Researcher: The target is [ribosomal protein bS18]-alanine N-acetyltransferase from Thermodesulfobacteriales.

Target sequence: MRIEDIRIRRARSSDLPQILAIEKESFPTPWSKEAFLKEFEKKNGVFLVIEEASEILGYICFWVIADEMHLANLAVRRDYRQKGLGKKLLEVALETAKRYGAKRALLEVRERNLAAIRLYQSLGFKFEGRRPRYYSDTGEDALLMGLSLT

Starting minibinder: MSEEDKSIEELLRELVALLKADRGDEETVKRFKRIGEAIKKIYYAASDEESKKIERQFYRLLKKSGLPTRRNLVNVFDVVDGRKKFKDFHYFR

Modelled complex:
Amino acid sequence: MRIEDIRIRRARSSDLPQILAIEKESFPTPWSKEAFLKEFEKKNGVFLVIEEASEILGYICFWVIADEMHLANLAVRRDYRQKGLGKKLLEVALETAKRYGAKRALLEVRERNLAAIRLYQSLGFKFEGRRPRYYSDTGEDALLMGLSLT
Amino acid sequence: MSEEDKSIEELLRELVALLKADRGDEETVKRFKRIGEAIKKIYYAASDEESKKIERQFYRLLKKSGLPTRRNLVNVFDVVDGRKKFKDFHYFR
Repeated sequence: MRIEDIRIRRARSSDLPQILAIEKESFPTPWSKEAFLKEFEKKNGVFLVIEEASEILGYICFWVIADEMHLANLAVRRDYRQKGLGKKLLEVALETAKRYGAKRALLEVRERNLAAIRLYQSLGFKFEGRRPRYYSDTGEDALLMGLSLT
Repeated sequence: MSEEDKSIEELLRELVALLKADRGDEETVKRFKRIGEAIKKIYYAASDEESKKIERQFYRLLKKSGLPTRRNLVNVFDVVDGRKKFKDFHYFR
């Protein structure tokens, strides 16, 4: 896989079968198809995919409200993890959010999702709080992280 | 009176009152979702300028009420859209 052959674009409804497969392998409680369909309708929402040769390798959903970017979902296909695709998706998303006027980026992440936490820290996200047992499926705490975009 | 007959200011105040009460009973959750759906409808139909005004109004109400301002309307819309449960609201500084 060569990085220059990778493209980031807006998601289409025809991408959903591949997105749902990635979602199911990535999370204990995956989003439904209906939840992803609502992402296309969100005011000030952005839904991007990263692809190679018509294969969806990952996706990101985020929202800009009250001058804050809110990361809603980020996943990379299992066989393409640890190759910088999540970072590339998030960098594009942060730049897009800045164009939409975001002054901060905010997210919640499972405390045991060390790979995601390391990714966010590598982009400058800092710990801002913790919510005990927020993820009812696993009993995990949520770590709240934020990044200044100014 | 239907939620659709209320002003955005009235809807935001009622929503904040429910958040301050922090009750998880079925009636409170149903009322929260009805009010949240009405707010969402107004917000989605609003111009960029008007939607930012709604965001600032909600921010001021949250702050005045001692509630967290993080995520603003995102938490509301997450509950309305089924991405989060009402009981998953967390308030912190």

All structures and effects on binding here are computed predictions, not measurements.

Describe how the mutant with lysine in place of Tyr59 and isoleucine in place of Val74 binds compared with the starting binder.

Modeller: It is predicted to bind far more weakly, with no reliable pose, so the start remains the parent sequence. Tyr59, in helix 3, has no steady contact, while Val74, in helix 4, rests against target Trp63, Ile65 and His70. A larger side chain might crowd that patch.

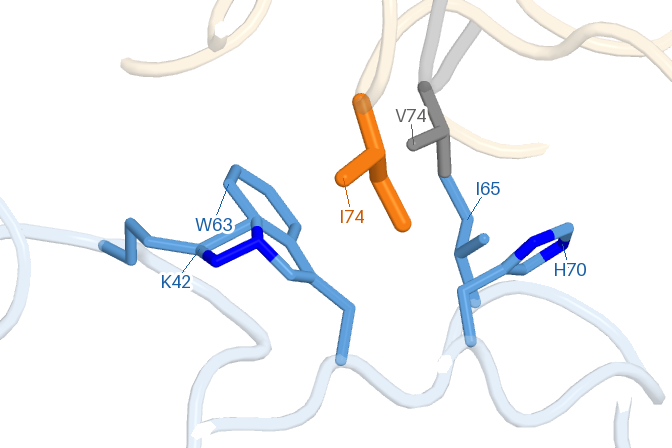
Isoleucine in place of Val74 near target Trp63, Ile65 and His70, with the old side chain gray, the new orange and target residues blue. Here and below, any dashes link polar atoms that lie close in one sampled model; the text goes by what most predictions agree on, which may be fewer bonds.

Researcher: True or false: isoleucine in place of Val74 with leucine in place of Phe92 weakens binding.

Modeller: True, predicted binding falls sharply and the binder finds no clear placement. Phe92, in helix 5, lies against target Arg131 and Leu144, and leucine lacks its flat ring. Ile74 now features in two losses, though never alone.

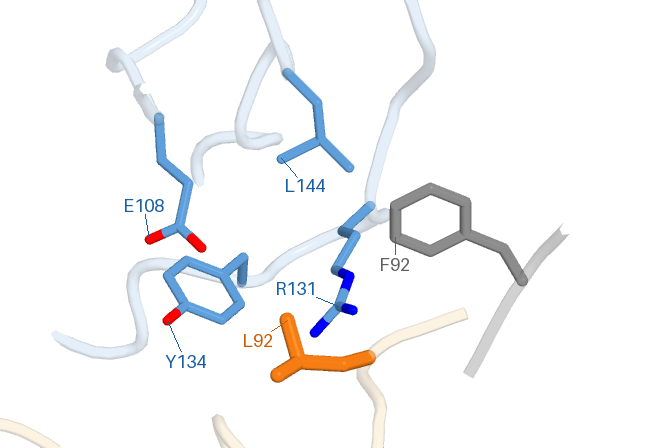
Leucine in place of Phe92, overlaid near target Arg131 and Leu144.

Researcher: Does leucine in place of Arg70 with aspartate in place of His90 help or hurt?

Modeller: It hurts badly in the prediction, leaving the pose uncertain. The binder's loop residue Arg70 packs against target Leu106 and Leu144, hydrogen-bonds to the backbone of Leu107 and Met145, and forms a salt bridge with Glu128. Leucine's side chain can supply only packing. His90 has no steady partner.

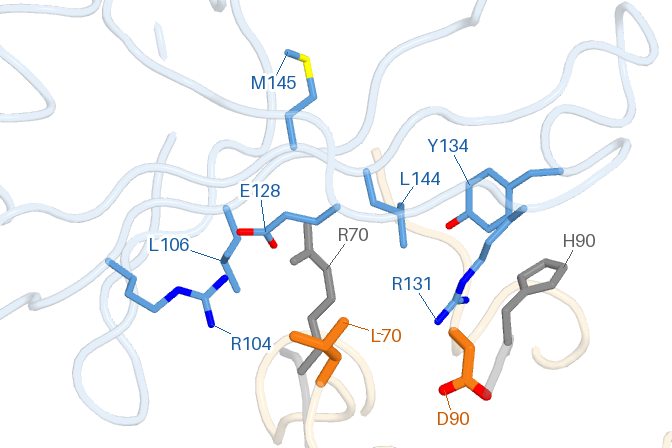
Leucine in place of Arg70 and aspartate in place of His90, overlaid near target Leu106, Glu128 and Tyr134.

Researcher: Does valine in place of Glu55 with tryptophan in place of Arg83 favour binding or disfavour it?

Modeller: The prediction disfavours it, and the binder sits differently. Glu55, in helix 3, touches target Ile65 and Ala66 and hydrogen-bonds to the latter's backbone. Valine packs against target Asn44 and Ile65 but loses that bond. Loop residue Arg83 leans on target Trp31, whereas tryptophan finds no lasting contact.

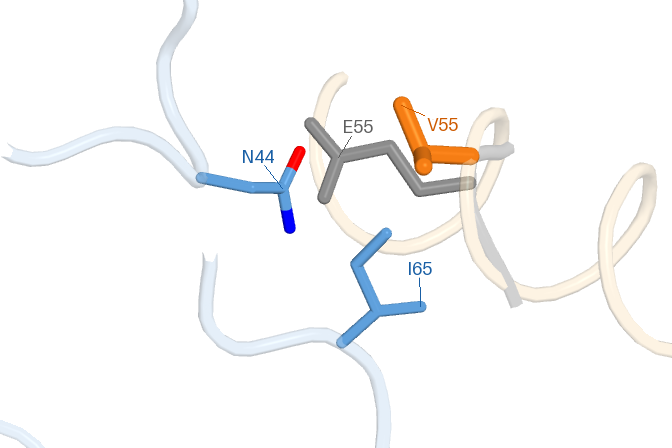
Valine in place of Glu55, overlaid near target Asn44 and Ile65.

Researcher: How does lysine in place of Arg83 with glutamate in place of Lys84 compare with the parent sequence?

Modeller: Expected binding is much weaker, with no settled pose. Loop residue Lys84 pairs with target Glu108 and hydrogen-bonds to Tyr134, so reversing its charge could bring repulsion. Lys83, like the arginine, would carry a positive charge near target Lys42.

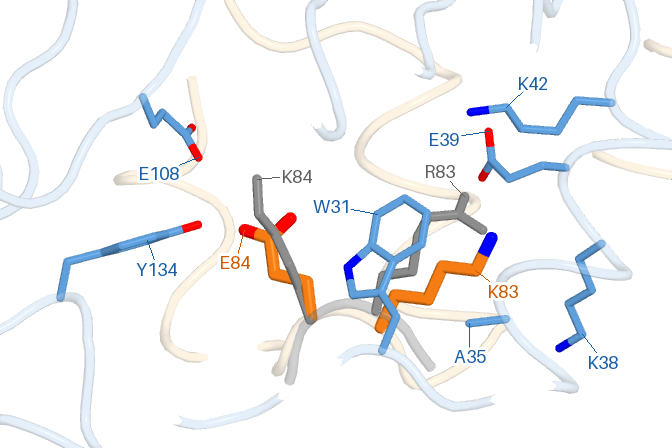
Lysine in place of Arg83 and glutamate in place of Lys84, overlaid near target Lys42, Glu108 and Tyr134.

Researcher: True or false: glycine in place of Arg70 with asparagine in place of Arg83 makes a weaker binder.

Modeller: True, it is modelled as weaker, in a different pose. Glycine gives up the arginine's network and only grazes target Trp63 and His70. Asn83 lies against target Glu34 instead of Trp31.

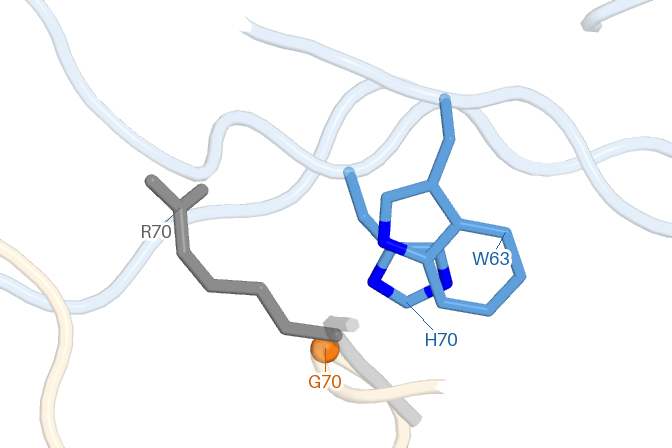
Glycine in place of Arg70, overlaid near target Trp63 and His70.

Researcher: Does asparagine in place of Arg70 with glutamine in place of Lys84 help or hurt?

Modeller: It is predicted to hurt, and the pose changes. Asn70 touches target His70 and hydrogen-bonds to Glu108, while Gln84 has no steady partner. Both side chains are now neutral, and losing their salt bridges probably outweighs the new bond.

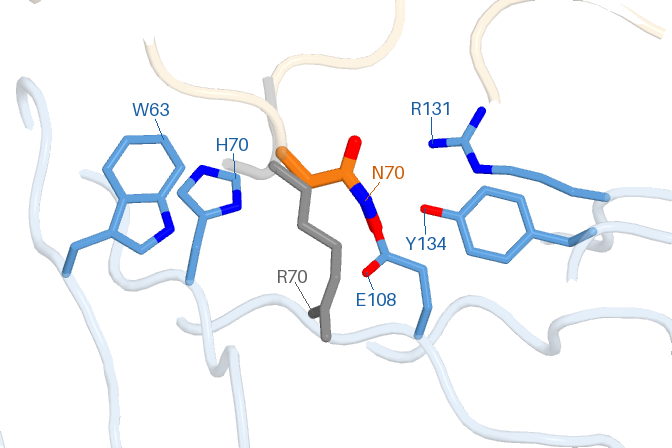
Asparagine in place of Arg70, overlaid near target His70 and Glu108.

Researcher: Does lysine in place of Arg70 with glutamate in place of Asp88 favour binding?

Modeller: The model strongly disfavours it and cannot place the binder reliably. Both charges are preserved, but lysine lacks the broad guanidinium group that lets arginine bond in several directions. Asp88, in helix 5, touches target Tyr134, where glutamate's extra length may also matter.

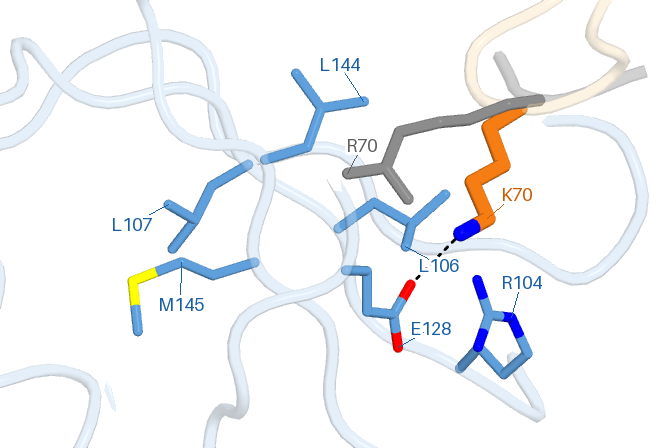
Lysine in place of Arg70 near target Leu107, Glu128 and Met145.

Researcher: Describe the mutant with phenylalanine in place of Arg70 and tyrosine in place of Phe77.

Modeller: It is predicted to bind more weakly than the parent sequence, without a trustworthy pose. Phenylalanine offers bulk but none of arginine's polar bonds. Phe77, in helix 4, packs against target Trp63, where an added hydroxyl might fit poorly.

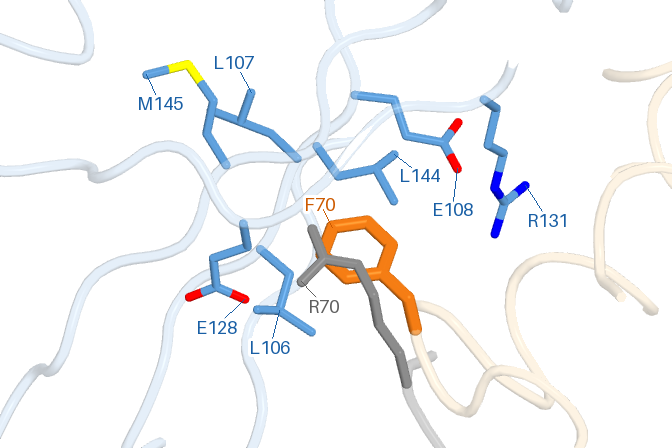
Phenylalanine in place of Arg70 near target Leu106, Glu128 and Leu144.

Researcher: True or false: lysine in place of Tyr43 with leucine in place of Phe92 weakens binding.

Modeller: True, by a wide predicted margin, and the pose is unresolved. The binder's Tyr43, in helix 2, lies against the target's Lys43, so this substitution could bring like charges together. Leu92 again removes the ring beside target Arg131.

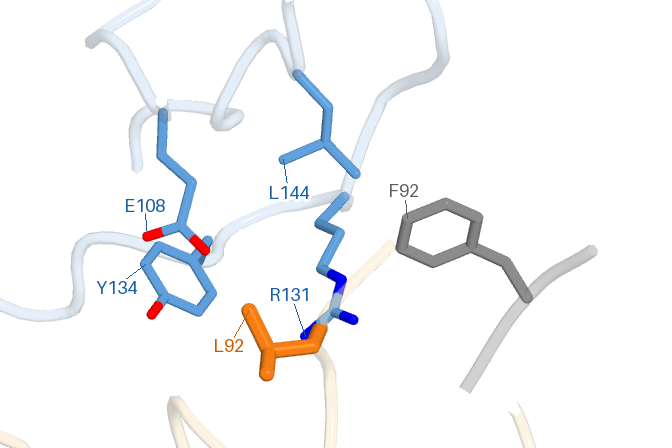
Leucine in place of Phe92, overlaid near target Arg131 and Leu144.

Researcher: Does leucine in place of Asn72 with glutamate in place of His90 help or hurt?

Modeller: It hurts greatly in the model, and no dependable pose emerges. Loop residue Asn72 touches target Ala66, and His90 has no regular contact. These sparse contacts do not explain the loss.

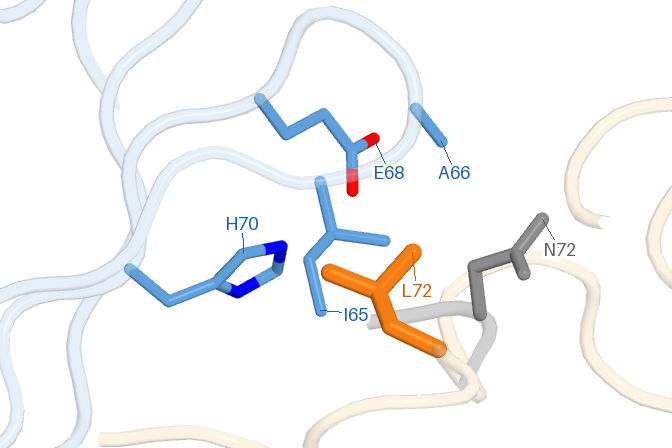
Leucine in place of Asn72, overlaid near target Ile65 and Ala66.

Researcher: Does tyrosine in place of Asp78 with asparagine in place of Asp88 favour binding or disfavour it?

Modeller: It is strongly disfavoured in the prediction, with the placement in doubt. Asp78, in helix 4, has no steady partner, and Asp88 touches target Tyr134. Two negative charges disappear, but the contacts give no clear cause.

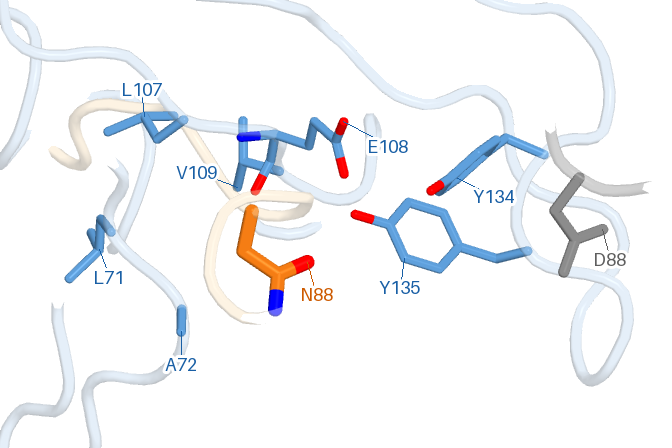
Asparagine in place of Asp88, overlaid near target Glu108 and Tyr134.

Researcher: How does the mutant with methionine in place of Tyr44 and lysine in place of Arg70 bind?

Modeller: Far more weakly than the parent sequence, by prediction, and with no convincing pose. The binder's Tyr44, in helix 2, rests against target Lys42 and Lys43, whose long side chains can lie along a ring. Methionine removes that ring, and Lys70 again suggests that charge alone may not replace arginine.

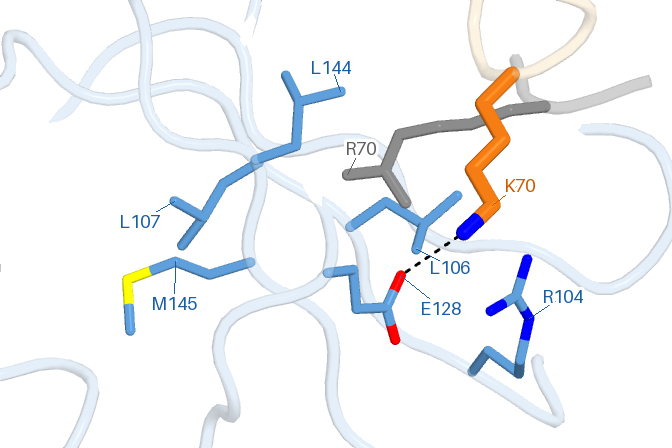
Lysine in place of Arg70 near target Leu107, Glu128 and Met145.

Researcher: True or false: lysine in place of Tyr59 with glutamine in place of Arg83 makes a weaker binder.

Modeller: False, it is predicted to bind far more tightly and becomes the parent sequence. Lys59 forms a salt bridge with target Glu68, where tyrosine had no steady contact. Gln83 replaces a positive charge near target Lys42, leaves Trp31, packs against Ala35 and Lys38, and hydrogen-bonds to the Ala35 backbone.

The pose shifts too. Binder Tyr43 and Tyr44 gain backbone-mediated hydrogen bonds with target Lys43, while binder Arg71 loses its hold on target His70 and Glu108. Neither substitution can take sole credit, but Lys59 can evidently be tolerated, which casts more suspicion on its earlier partner, Ile74.

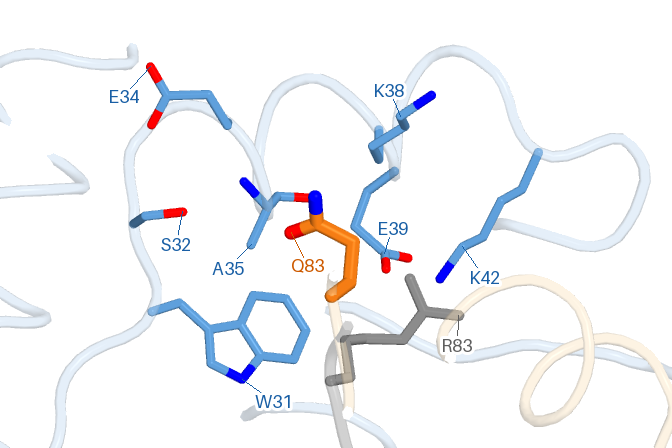
Glutamine in place of Arg83 near target Trp31, Ala35, Lys38 and Lys42.

Researcher: Does isoleucine in place of both Arg71 and Tyr91 help or hurt?

Modeller: It helps predicted binding, and both substitutions join the parent sequence. In the shifted pose, loop residue Arg71 sits near target Arg131. Isoleucine makes no steady contact there but may relieve repulsion. Ile91, in helix 5, packs against target Tyr134 as the tyrosine did. The gain comes despite binder Asn72 losing a hydrogen bond to target His70.

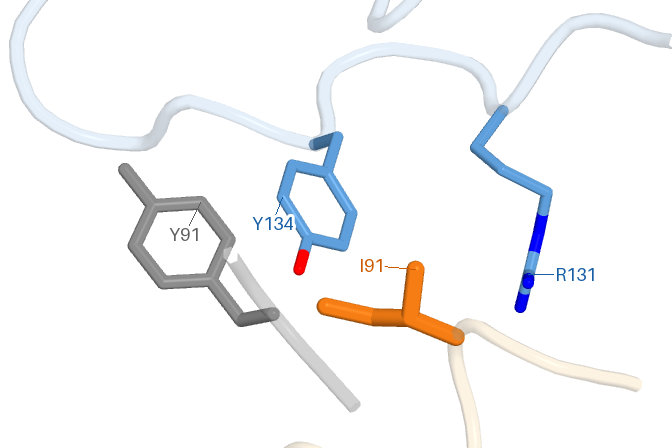
Isoleucine in place of Tyr91, overlaid near target Arg131 and Tyr134.

Researcher: Does tyrosine in place of both Asp48 and Leu73 favour binding or disfavour it?

Modeller: The prediction disfavours it heavily. Position 48, in helix 3, only brushes target Lys43 either way. Loop residue Leu73 skims target Ile65, whereas tyrosine packs against Ile65 and Asn44 and hydrogen-bonds to Asn44. However, binder Tyr43 and Glu55 lose their bonds to that asparagine, and Tyr44 loses its bond to target Lys43. Despite gains elsewhere, the new ring may displace a better network.

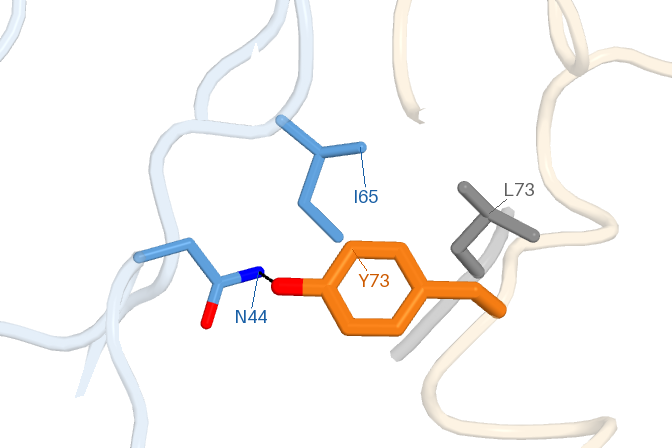
Tyrosine in place of Leu73 near target Asn44 and Ile65.

Researcher: Describe the mutant with glycine in place of Arg70 and arginine in place of Phe92.

Modeller: It is expected to bind much more weakly than the parent sequence. Arg70 by now bridges to both target Glu108 and Glu128, while glycine merely grazes Arg131. Arg92 trades the ring's packing on target Arg131 for contact with Leu107 and a salt bridge to Glu108, apparently too little to compensate.

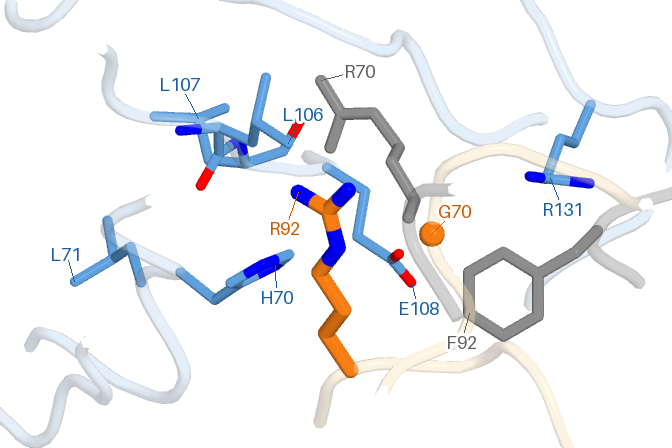
Arginine in place of Phe92 and glycine in place of Arg70, overlaid near target Leu107, Glu108 and Arg131.

Researcher: True or false: valine in place of Asn75 with tyrosine in place of Phe92 weakens binding.

Modeller: True, predicted binding drops steeply and the pose becomes uncertain. Asn75, in helix 4, has only glancing contact with target Trp63, and tyrosine keeps the ring that meets target Arg131. Valine suits helices only modestly and the hydroxyl may not fit, but the contacts cannot settle the cause.

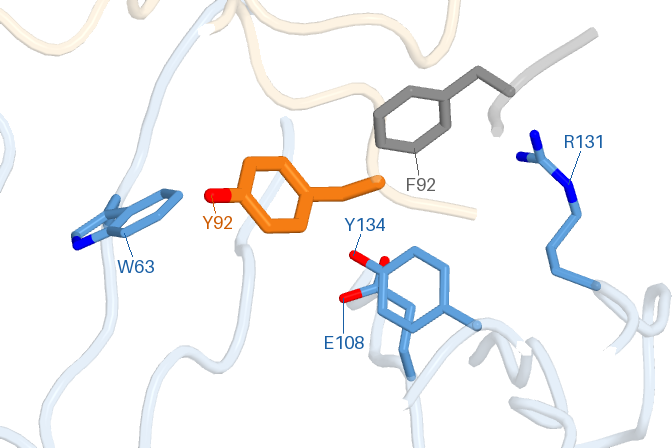
Tyrosine in place of Phe92, overlaid near target Arg131 and Tyr134.

Researcher: Which design is best overall?

Modeller: The one carrying Lys59, Ile71, Gln83 and Ile91. It is predicted to bind far better than the start, with a confidently modelled interface.

Final sequence: MSEEDKSIEELLRELVALLKADRGDEETVKRFKRIGEAIKKIYYAASDEESKKIERQFKRLLKKSGLPTRINLVNVFDVVDGQKKFKDFHIFR

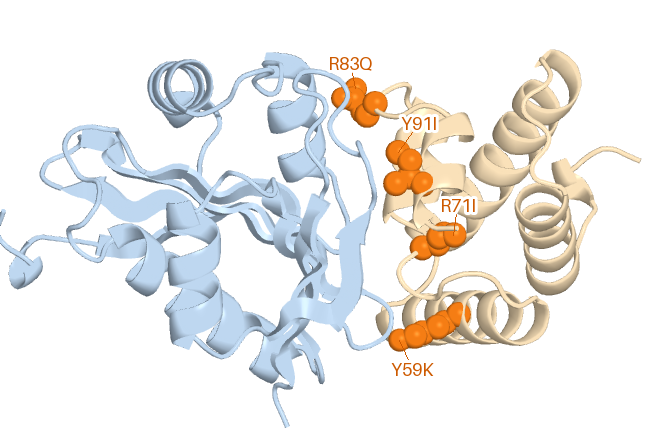
The final complex, with the target pale blue, the binder pale orange and side chains that differ from the start as orange spheres.

Researcher: What does this target want from a binder?

Modeller: The predictions favour arginine at binder position 70, packing on target Leu106 and Leu144 while bonding to backbone groups, Glu108 and Glu128. Every mutant replacing it fares worse, as does every mutant replacing Phe92 against target Arg131, though all carry a second substitution.

They also favour tyrosines at binder 43 and 44 around target Lys43, and glutamate at 55 bonding to target Asn44 and Ala66. Binder Lys59 and Asp78 supply opposite charges for target Glu68 and Lys42. A compact valine at 74 suits target Trp63, neutral glutamine at 83 suits Ala35 and Lys38, and isoleucine at 91 suffices against Tyr134.

In the final pose, the predictions suggest avoiding positive charge at binder 71 and 83, extra bulk at 73 and 74, and new contacts that cost established hydrogen bonds.